# Substitutions in a nanobody designed against a rhodanese domain

The target is a rhodanese domain-containing protein from Pezizomycotina.

Target sequence: MATEAATPAPAQETPWHEAFPAPKTKAAGISRSEVLGWLKDAPKKTAAVDFVLVDLRKADHEGGTISTSINLPAQSLYPSIATLYAIFKQAGVKKVIWYCGSSLGRGTRASGWFADYILEKEGEGAAGIQSLVLEGGIKGWVRAGEEYVSQVVGYEASAWKSTESA

Starting nanobody, numbered sequentially along the chain: QVKLQESGGGLVQPGGSLRLSCASSVPVSDLFRMGWYRQAPGKQRELVAGIEDDGDTEYADSVKGRFTISRDDAKNTVFLQMNSLTTEDTAVYYCNAKGLFRDALYDYWGQGTQVTVSS

Modelled complex:
């Protein structure tokens, strides 16, 4: 009996996202400076009323989260999209802003899934909820300086040290 | 500025294997994403495989099951294991990294390494 070669890296633990459809929409990005402005300008933009920040991290959810975020890990998000839409719509939320560490993978997928659902439910041209991705994620946020760090709840500098020495 | 250096390309027979390496001048853990693209003559550059900063991977449909991307943070290196190669895999393979510089996301590219699959 031939011996199995080295197990490939669980290589093939199939990427978690392959269990779900690829999003069809690529949601627009929003810069950290714009979001910072909203967090500091409560009279004009109010978190949880005008916009919602969603932190998509799971195992890497450490070192703090951007103020007002809710944490909904991307790996279990897809089945909840319809429910989240209903909640946010009833609440009158206008912008949902998705992020992860860098926002290149999970942020792009989640924002696209949500945008696809919005389009399905509202059609083109409806003035409804906008799905956005926070450019650079929380890694970009914490690298951007003290004014950004001051908006991180539960901030732990040790979780971010390698990004500082880079 | 991020500098990327590919190695491991070459000539291989159909059905063979190659392993590409991409060394980064900065810690791989500080980059947002690394990946491999390829470009055959007369064609546009296309994504082959990507690996995100959280370890999640992505593959082009044409290489799923045959290619594996991985990274070694201690060596600042990303690898592409290519198995069951066919002549349609012949291309220049480029390492790509995405990283944040100031407020902008930048793509960094290596110079490319040739992979030729020929009987």
């Amino acid at each position: 009996m031939a011996t199995e070669a080295a197990t490939p890296a669980p290589a093939q633990e199939t990427p978690w996202h392959e269990a779900f459809p690829a999003p069809k929409t690529k949601a627009a990005g929003i810069s950290r400076s714009e979001v910072l402005g909203w967090l500091k300008d409560a009279p004009k933009k109010t978190a949880a009323v005008d916009f919602v920040l969603v932190d998509l991290r799971k195992a890497d959810h450490e070192g703090g989260t951007i103020s007002t975020s809710i944490n909904l890990p991307a790996q279990s998000l897809y089945p909840s999209i319809a429910t989240l839409y209903a909640i946010f719509k009833q609440a009158g939320v206008k912008k949902v802003i998705w992020y992860c560490g860098s926002s290149l993978g999970r942020g792009t997928r989640a924002s696209g899934w949500f945008a696809d659902y919005i389009l399905e439910k509202e059609g083109e041209g409806a003035a409804g909820i906008q799905s956005l991705v926070l450019e650079g994620g929380i890694k970009g946020w914490v690298r951007a300086g003290e004014e950004y760090v001051s908006q991180v709840v539960g901030y732990e500098a040790s979780a971010w040290k390698s990004t500082e020495s880079a | 500025q991020v500098k990327l250096q590919e190695s491991g390309g070459g000539l291989v027979q159909p059905g063979g294997s190659l392993r590409l390496s991409c060394a980064s001048s900065v810690p791989v853990s500080d980059l947002f994403r690394m990946g491999w693209y390829r470009q055959a003559p007369g064609k546009q550059r296309e994504l082959v495989a990507g690996i995100e900063d959280d370890g999640d991977t992505e593959y082009a449909d044409s290489v799923k099951g045959r290619f594996t991307i991985s990274r070694d943070d201690a060596k600042n290196t990303v690898f592409l294991q290519m198995n069951s190669l066919t002549t349609e895999d012949t291309a220049v393979y480029y390492c790509n990294a995405k990283g944040l510089f100031r407020d902008a996301l930048y793509d960094y590219w290596g110079q490319g390494t040739q992979v030729t699959v020929s009987s």

Every structure and binding change described here is a computational prediction, unconfirmed by measurement.

## CDR2 and CDR3: positions 57 and 105

In round 1, the binder with tryptophan in place of Thr57 and tyrosine in place of Leu105 is a stronger predicted hit than the parent sequence, meaning the best design so far. In CDR2, Trp57 keeps threonine's backbone hydrogen bond to target His17 and adds packing against target Thr14 and Pro15. In CDR3, Leu105 only grazes target Leu104, whereas Tyr105 lies against target Leu104, Glu135 and Gly136 and hydrogen-bonds to the target backbone at Ser102 and Gly136. The pose shifts, and binder Glu52 stops packing against target Gly105. Both rings plausibly bury more surface, but their contributions cannot be separated here. Both are carried forward.

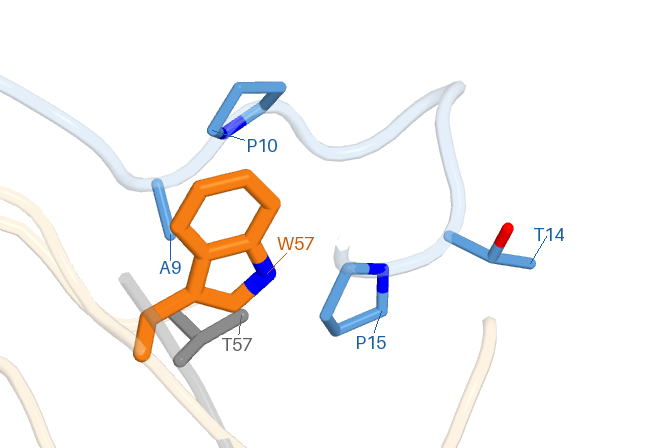
Tryptophan in place of Thr57 near target Thr14 and Pro15, with the old side chain gray, the new one orange and target residues blue. Here and below, any dashes link polar atoms that lie close in one sampled model; the text goes by what most predictions agree on, which may be fewer bonds.

In round 2, with glutamate in place of Tyr105, predicted affinity falls sharply. No reliable binding pose emerges, so there are no new contacts to inspect. Glutamate lacks the ring and would bring negative charge near target Glu135, both plausible costs. Tyr105 stays.

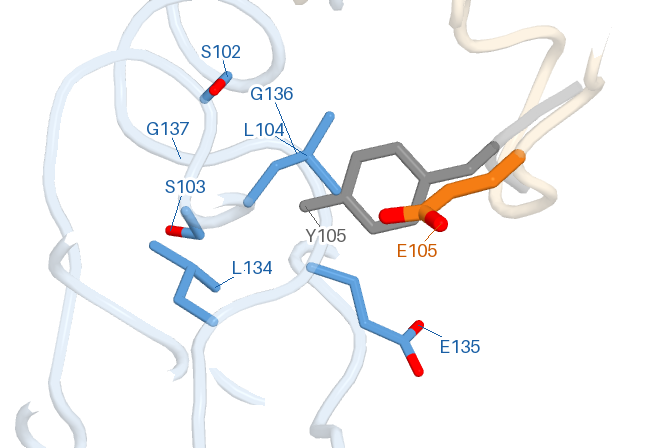
Glutamate in place of Tyr105, with target Ser102, Leu104, Glu135 and Gly136.

## CDR1: positions 32 and 33

In round 3, leucine in place of Phe32 and proline in place of Arg33 leave the modelled hold far looser. In the parent sequence, Phe32 rests against target Ser102, Leu104, Lys139 and Arg143, while Arg33 brushes target Leu104. The variant cannot be placed with confidence. Leucine may cover less surface and proline may distort the backbone, but neither is isolated here. Both are dropped.

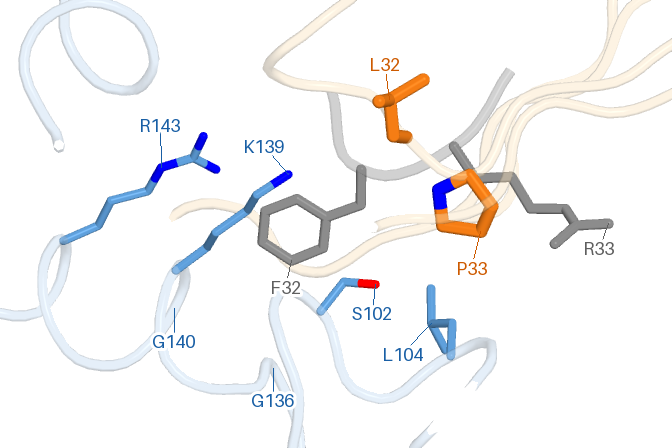
Leucine in place of Phe32 and proline in place of Arg33, with target Ser102, Leu104, Lys139 and Arg143.

## Polar contacts in CDR2 and CDR3

In round 4, the binder with glycine in place of Asp56 and asparagine in place of Asp103 is a far weaker predicted hit. In the parent sequence, Asp56 hydrogen-bonds to target Trp16, and Asp103 forms a salt bridge with target Arg32. Glycine removes one side chain and asparagine neutralizes the other. Either loss could explain why the pose becomes uncertain, and neither substitution is kept.

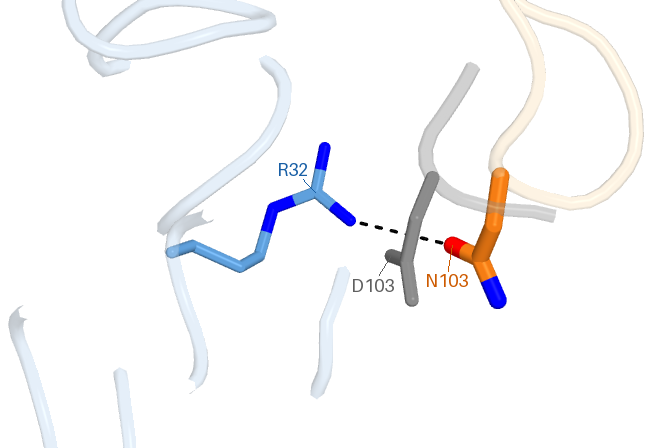
Asparagine in place of Asp103, with target Arg32.

In round 5, with leucine in place of Asp103, computed affinity drops steeply. Leucine cannot form the salt bridge to target Arg32, and the variant has no dependable pose. Because this substitution comes alone, it gives clearer grounds for inferring that the charge pair matters. Asp103 stays.

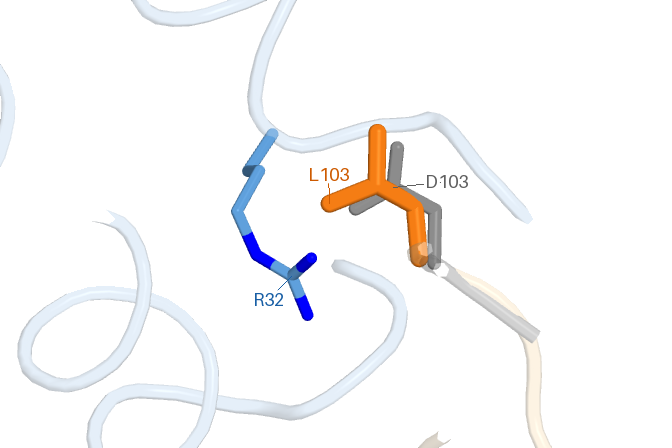
Leucine in place of Asp103, with target Arg32.

In round 6, valine in place of Tyr105 leaves the predicted hold much looser. No convincing complex results. Short, branched valine has no hydroxyl to offer the target backbone at Ser102 and Gly136, which suggests that hydrophobicity alone is insufficient here. The parent sequence stands.

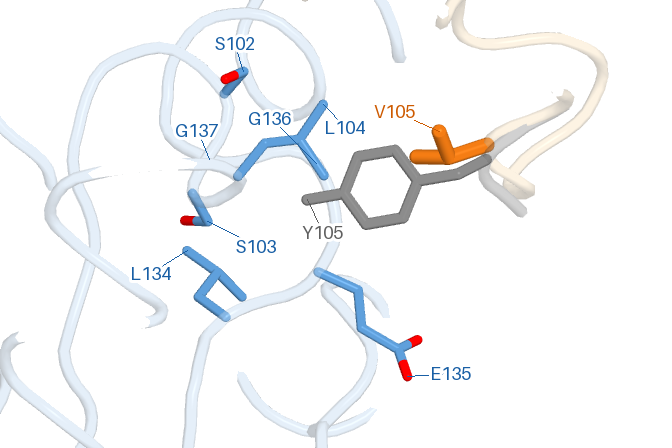
Valine in place of Tyr105, with target Ser102, Leu104, Glu135 and Gly136.

## Around target Arg143

In round 7, the binder with threonine in place of Asp30 is a stronger predicted hit. This CDR1 position trades a backbone hydrogen bond to target Arg143 for packing against target Glu164, while binder Glu52 loses its packing with target Leu104. A neutral side chain probably sits more comfortably than aspartate beside the target's acidic Glu164. Thr30 is carried forward.

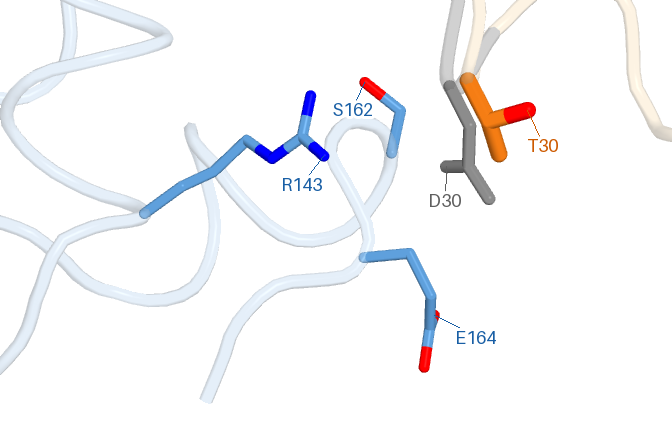
Threonine in place of Asp30, with target Arg143, Ser162 and Glu164.

In round 8, with phenylalanine in place of Leu100, modelled affinity climbs. This CDR3 leucine only skims target Arg32, Gly136, Gly140 and Arg143. Phenylalanine settles against target Glu135, Gly136 and Gly140, and its backbone hydrogen-bonds to target Arg143. Glycines leave the main chain exposed, a surface likely to suit a broad, flat ring.

Other binder residues adjust: Phe32 exchanges target Leu104 for Gly136, Arg33 now rests against target Leu104, and Glu52 gains a hydrogen bond to target Ser102. Phe100 joins the parent sequence.

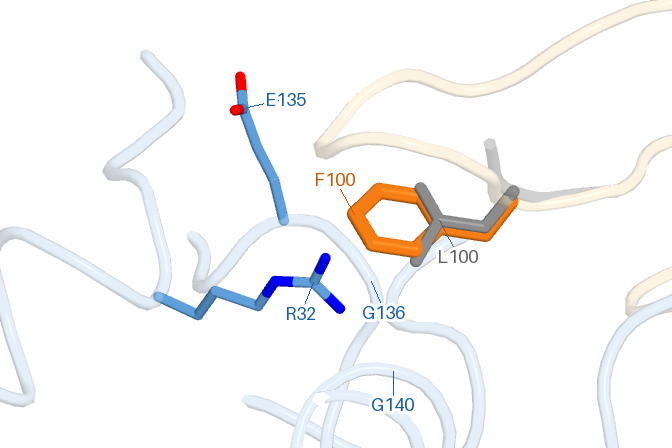
Phenylalanine in place of Leu100, with target Arg32, Glu135, Gly136 and Gly140.

## CDR3 and position 53 of CDR2

In round 9, lysine in place of Arg102 and methionine in place of Tyr105 leave the expected hold far looser. Neither new residue keeps a lasting contact with the target. Binder Thr30 gains a backbone hydrogen bond to target Arg143, but binder Ser29, Glu52 and Phe100 lose contacts with target Ser102's side of the interface or elsewhere: Ser29 with target Ser162, Glu52 with target Ser102, and Phe100 with target Glu135. Since binder Arg102 only brushes target Arg32, losing tyrosine is the likelier cause, though this round cannot establish that. Both substitutions are dropped.

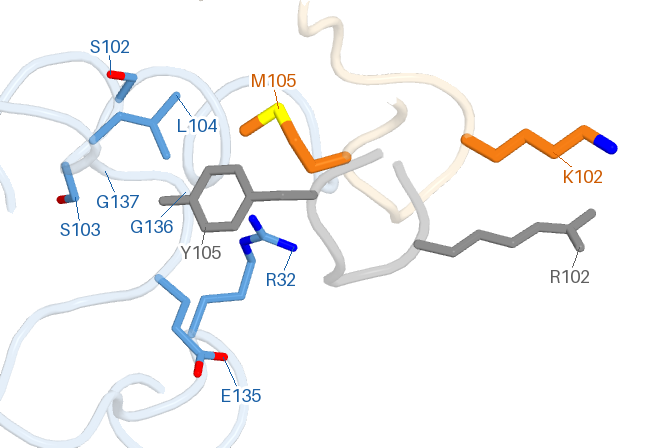
Methionine in place of Tyr105 and lysine in place of Arg102, with target Arg32, Leu104, Glu135 and Gly136.

In round 10, the binder with glutamate in place of Asp53 and leucine in place of Asp103 is a far weaker predicted hit. The two aspartates pair with target Lys139 and Arg32 respectively, and without them no trustworthy pose appears. Leu103 alone is already very costly in round 5, so little can be inferred about lengthening the acid at 53. Neither is kept.

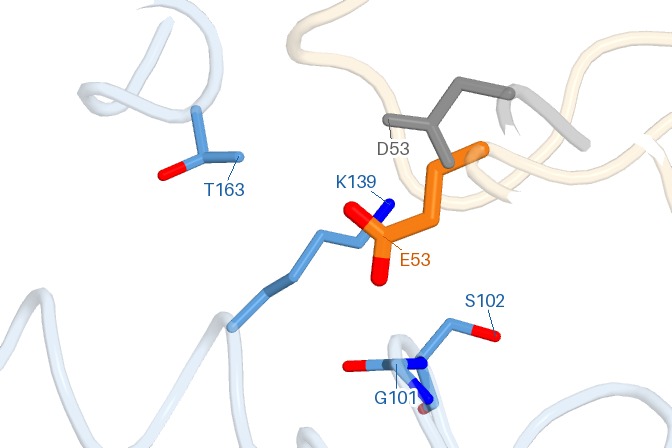
Glutamate in place of Asp53, with the variant laid onto the earlier design's pose near target Ser102 and Lys139.

## Facing target Leu104 and Gly136

In round 11, with serine in place of Arg33, predicted affinity plunges. The variant's placement is unresolved. Arginine's long side chain leans on target Leu104, which serine is probably too short to reach, although that contact alone may not explain so large a loss. Arg33 stays.

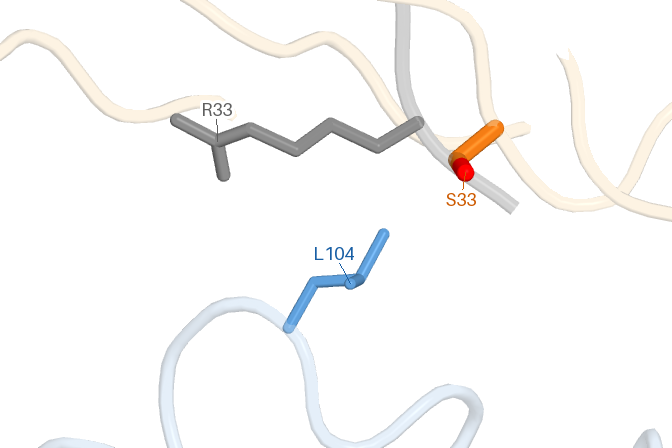
Serine in place of Arg33, with target Leu104.

In round 12, aspartate in place of Phe32 leaves the computed hold far looser. Aspartate still touches target Ser102 and forms a salt bridge with target Lys139, but gives up the ring's packing against target Gly136, Lys139 and Arg143. Binder Ser29 also loses target Ser162, and binder Glu52 its hydrogen bond to target Ser102. A new charge pair apparently cannot repay the lost packing, and Phe32 stays.

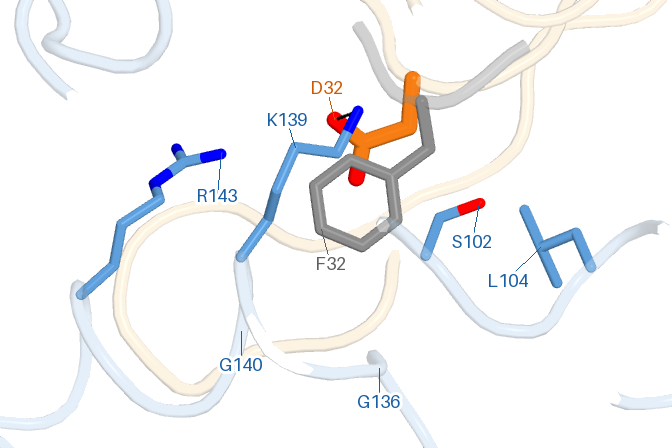
Aspartate in place of Phe32, with target Ser102, Gly136, Lys139 and Arg143.

In round 13, the binder with isoleucine in place of Phe100 is a weaker predicted hit. Like the original leucine, isoleucine makes only glancing contact with target Arg32, Gly136, Gly140 and Arg143. Binder Glu52 again loses its bond to target Ser102. Both aliphatic residues trail phenylalanine, suggesting that the ring's size and flatness matter. Phe100 stays.

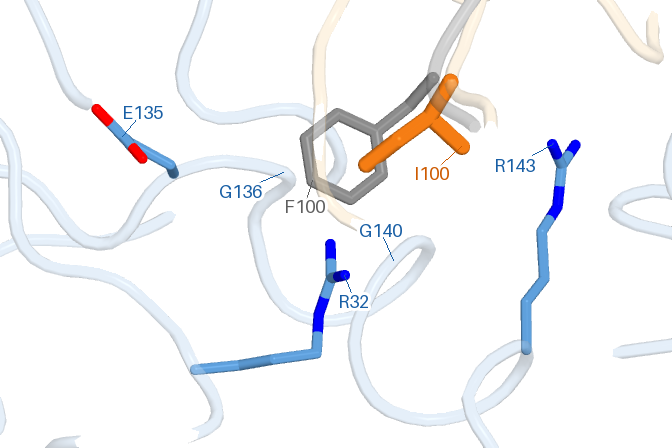
Isoleucine in place of Phe100, with target Glu135, Gly136, Gly140 and Arg143.

In round 14, with asparagine in place of Tyr105, modelled affinity falls heavily. No credible pose is found. Asparagine can form hydrogen bonds, but probably cannot reach the target backbone at Ser102 and Gly136 while covering target Leu104. Tyrosine, which combines reach, a ring and a hydroxyl, is retained.

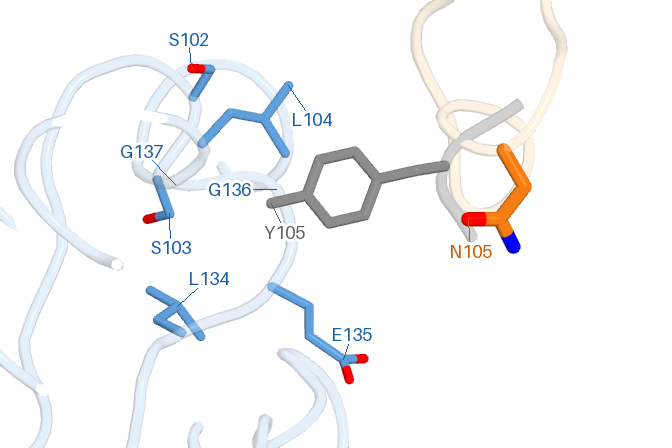
Asparagine in place of Tyr105, with target Ser102, Leu104, Glu135 and Gly136.

## CDR2: position 55

In round 15, serine in place of Gly55 leaves the predicted hold tighter. Glycine has no consistent partner, whereas Ser55 hydrogen-bonds through its backbone to target Trp16, and the pose shifts. Binder Thr30 gains packing with target Thr163, and binder Phe32 with target Gly140. Binder Glu52 moves its bond with the target backbone from Gly105 to Ser102, while binder Asp53 and Asp54 lose their salt bridges to target Lys139 and Arg106. Serine is less flexible than glycine, so the gain may come from reseating the loop. Ser55 is carried forward.

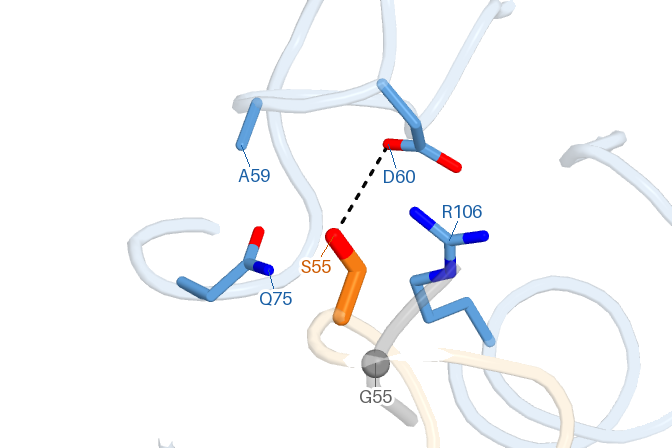
Serine in place of Gly55, with target Ala59, Asp60, Gln75 and Arg106.

In round 16, the binder with aspartate in place of Ser55 is predicted to be a comparable hit to the parent sequence. Aspartate keeps the backbone bond to target Trp16. On the target side it adds packing against Ala59, hydrogen bonds to Gln75 and the backbone of Ala59 and Asp60, and a salt bridge to Arg106. Binder Asp53 also pairs with target Arg106, while binder Asp54 loses target Pro10. Repulsion from nearby target Asp60 and the cost of stripping water from a charge may cancel the gains. Ser55 stays.

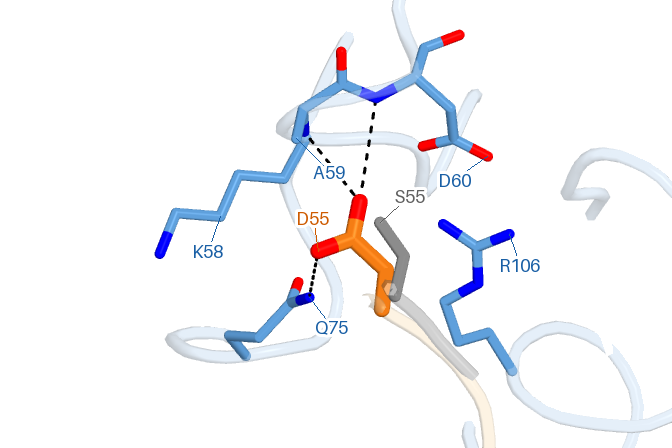
Aspartate in place of Ser55, with target Ala59, Asp60, Gln75 and Arg106.

## CDR1 and the target's C-terminal end

In round 17, with glutamate in place of Ser29, predicted affinity is roughly preserved. Serine lies against target Ser162 and hydrogen-bonds to its backbone, whereas glutamate merely grazes target Lys161. Binder Phe101 gains packing with target Ser165, but binder Thr30 loses target Thr163 and Glu164, and binder Asp54 loses target Pro10. These losses do not readily explain the even result, unless such peripheral contacts contribute little. Ser29 stays.

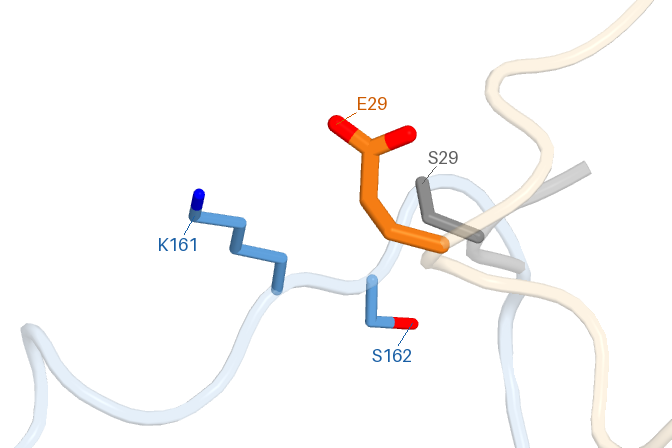
Glutamate in place of Ser29, with target Lys161 and Ser162.

## The whole interface

The best design is the one from round 15, carrying Thr30, Ser55, Trp57, Phe100 and Tyr105. It is predicted to bind far better than the starting nanobody, with a confidently modelled interface.

Final sequence: QVKLQESGGGLVQPGGSLRLSCASSVPVSTLFRMGWYRQAPGKQRELVAGIEDDSDWEYADSVKGRFTISRDDAKNTVFLQMNSLTTEDTAVYYCNAKGFFRDAYYDYWGQGTQVTVSS

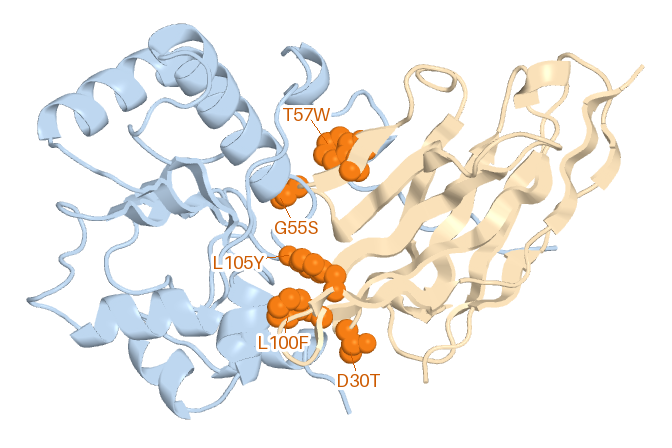
The final complex, with the target pale blue, the binder pale orange and side chains that differ from the start as orange spheres.

The predictions favor aromatic binder residues around target Gly136: Phe32 and Phe100 for packing, and Tyr105 for both packing and hydrogen bonds to the target backbone. They also favor an acid at binder position 103 facing target Arg32, and the long binder Arg33 against target Leu104. Further out, they prefer neutral threonine to aspartate at binder position 30 and serine to glycine at 55. Binder Trp57 covers the target's N-terminal stretch, although its benefit is never tested alone.

The substitutions to avoid, by these predictions, are those that trade the three central rings for aliphatic or small polar side chains, shorten binder Arg33, or remove the charge of binder Asp103. Extra acids at binder positions 29 and 55 are tolerated but bring no expected gain.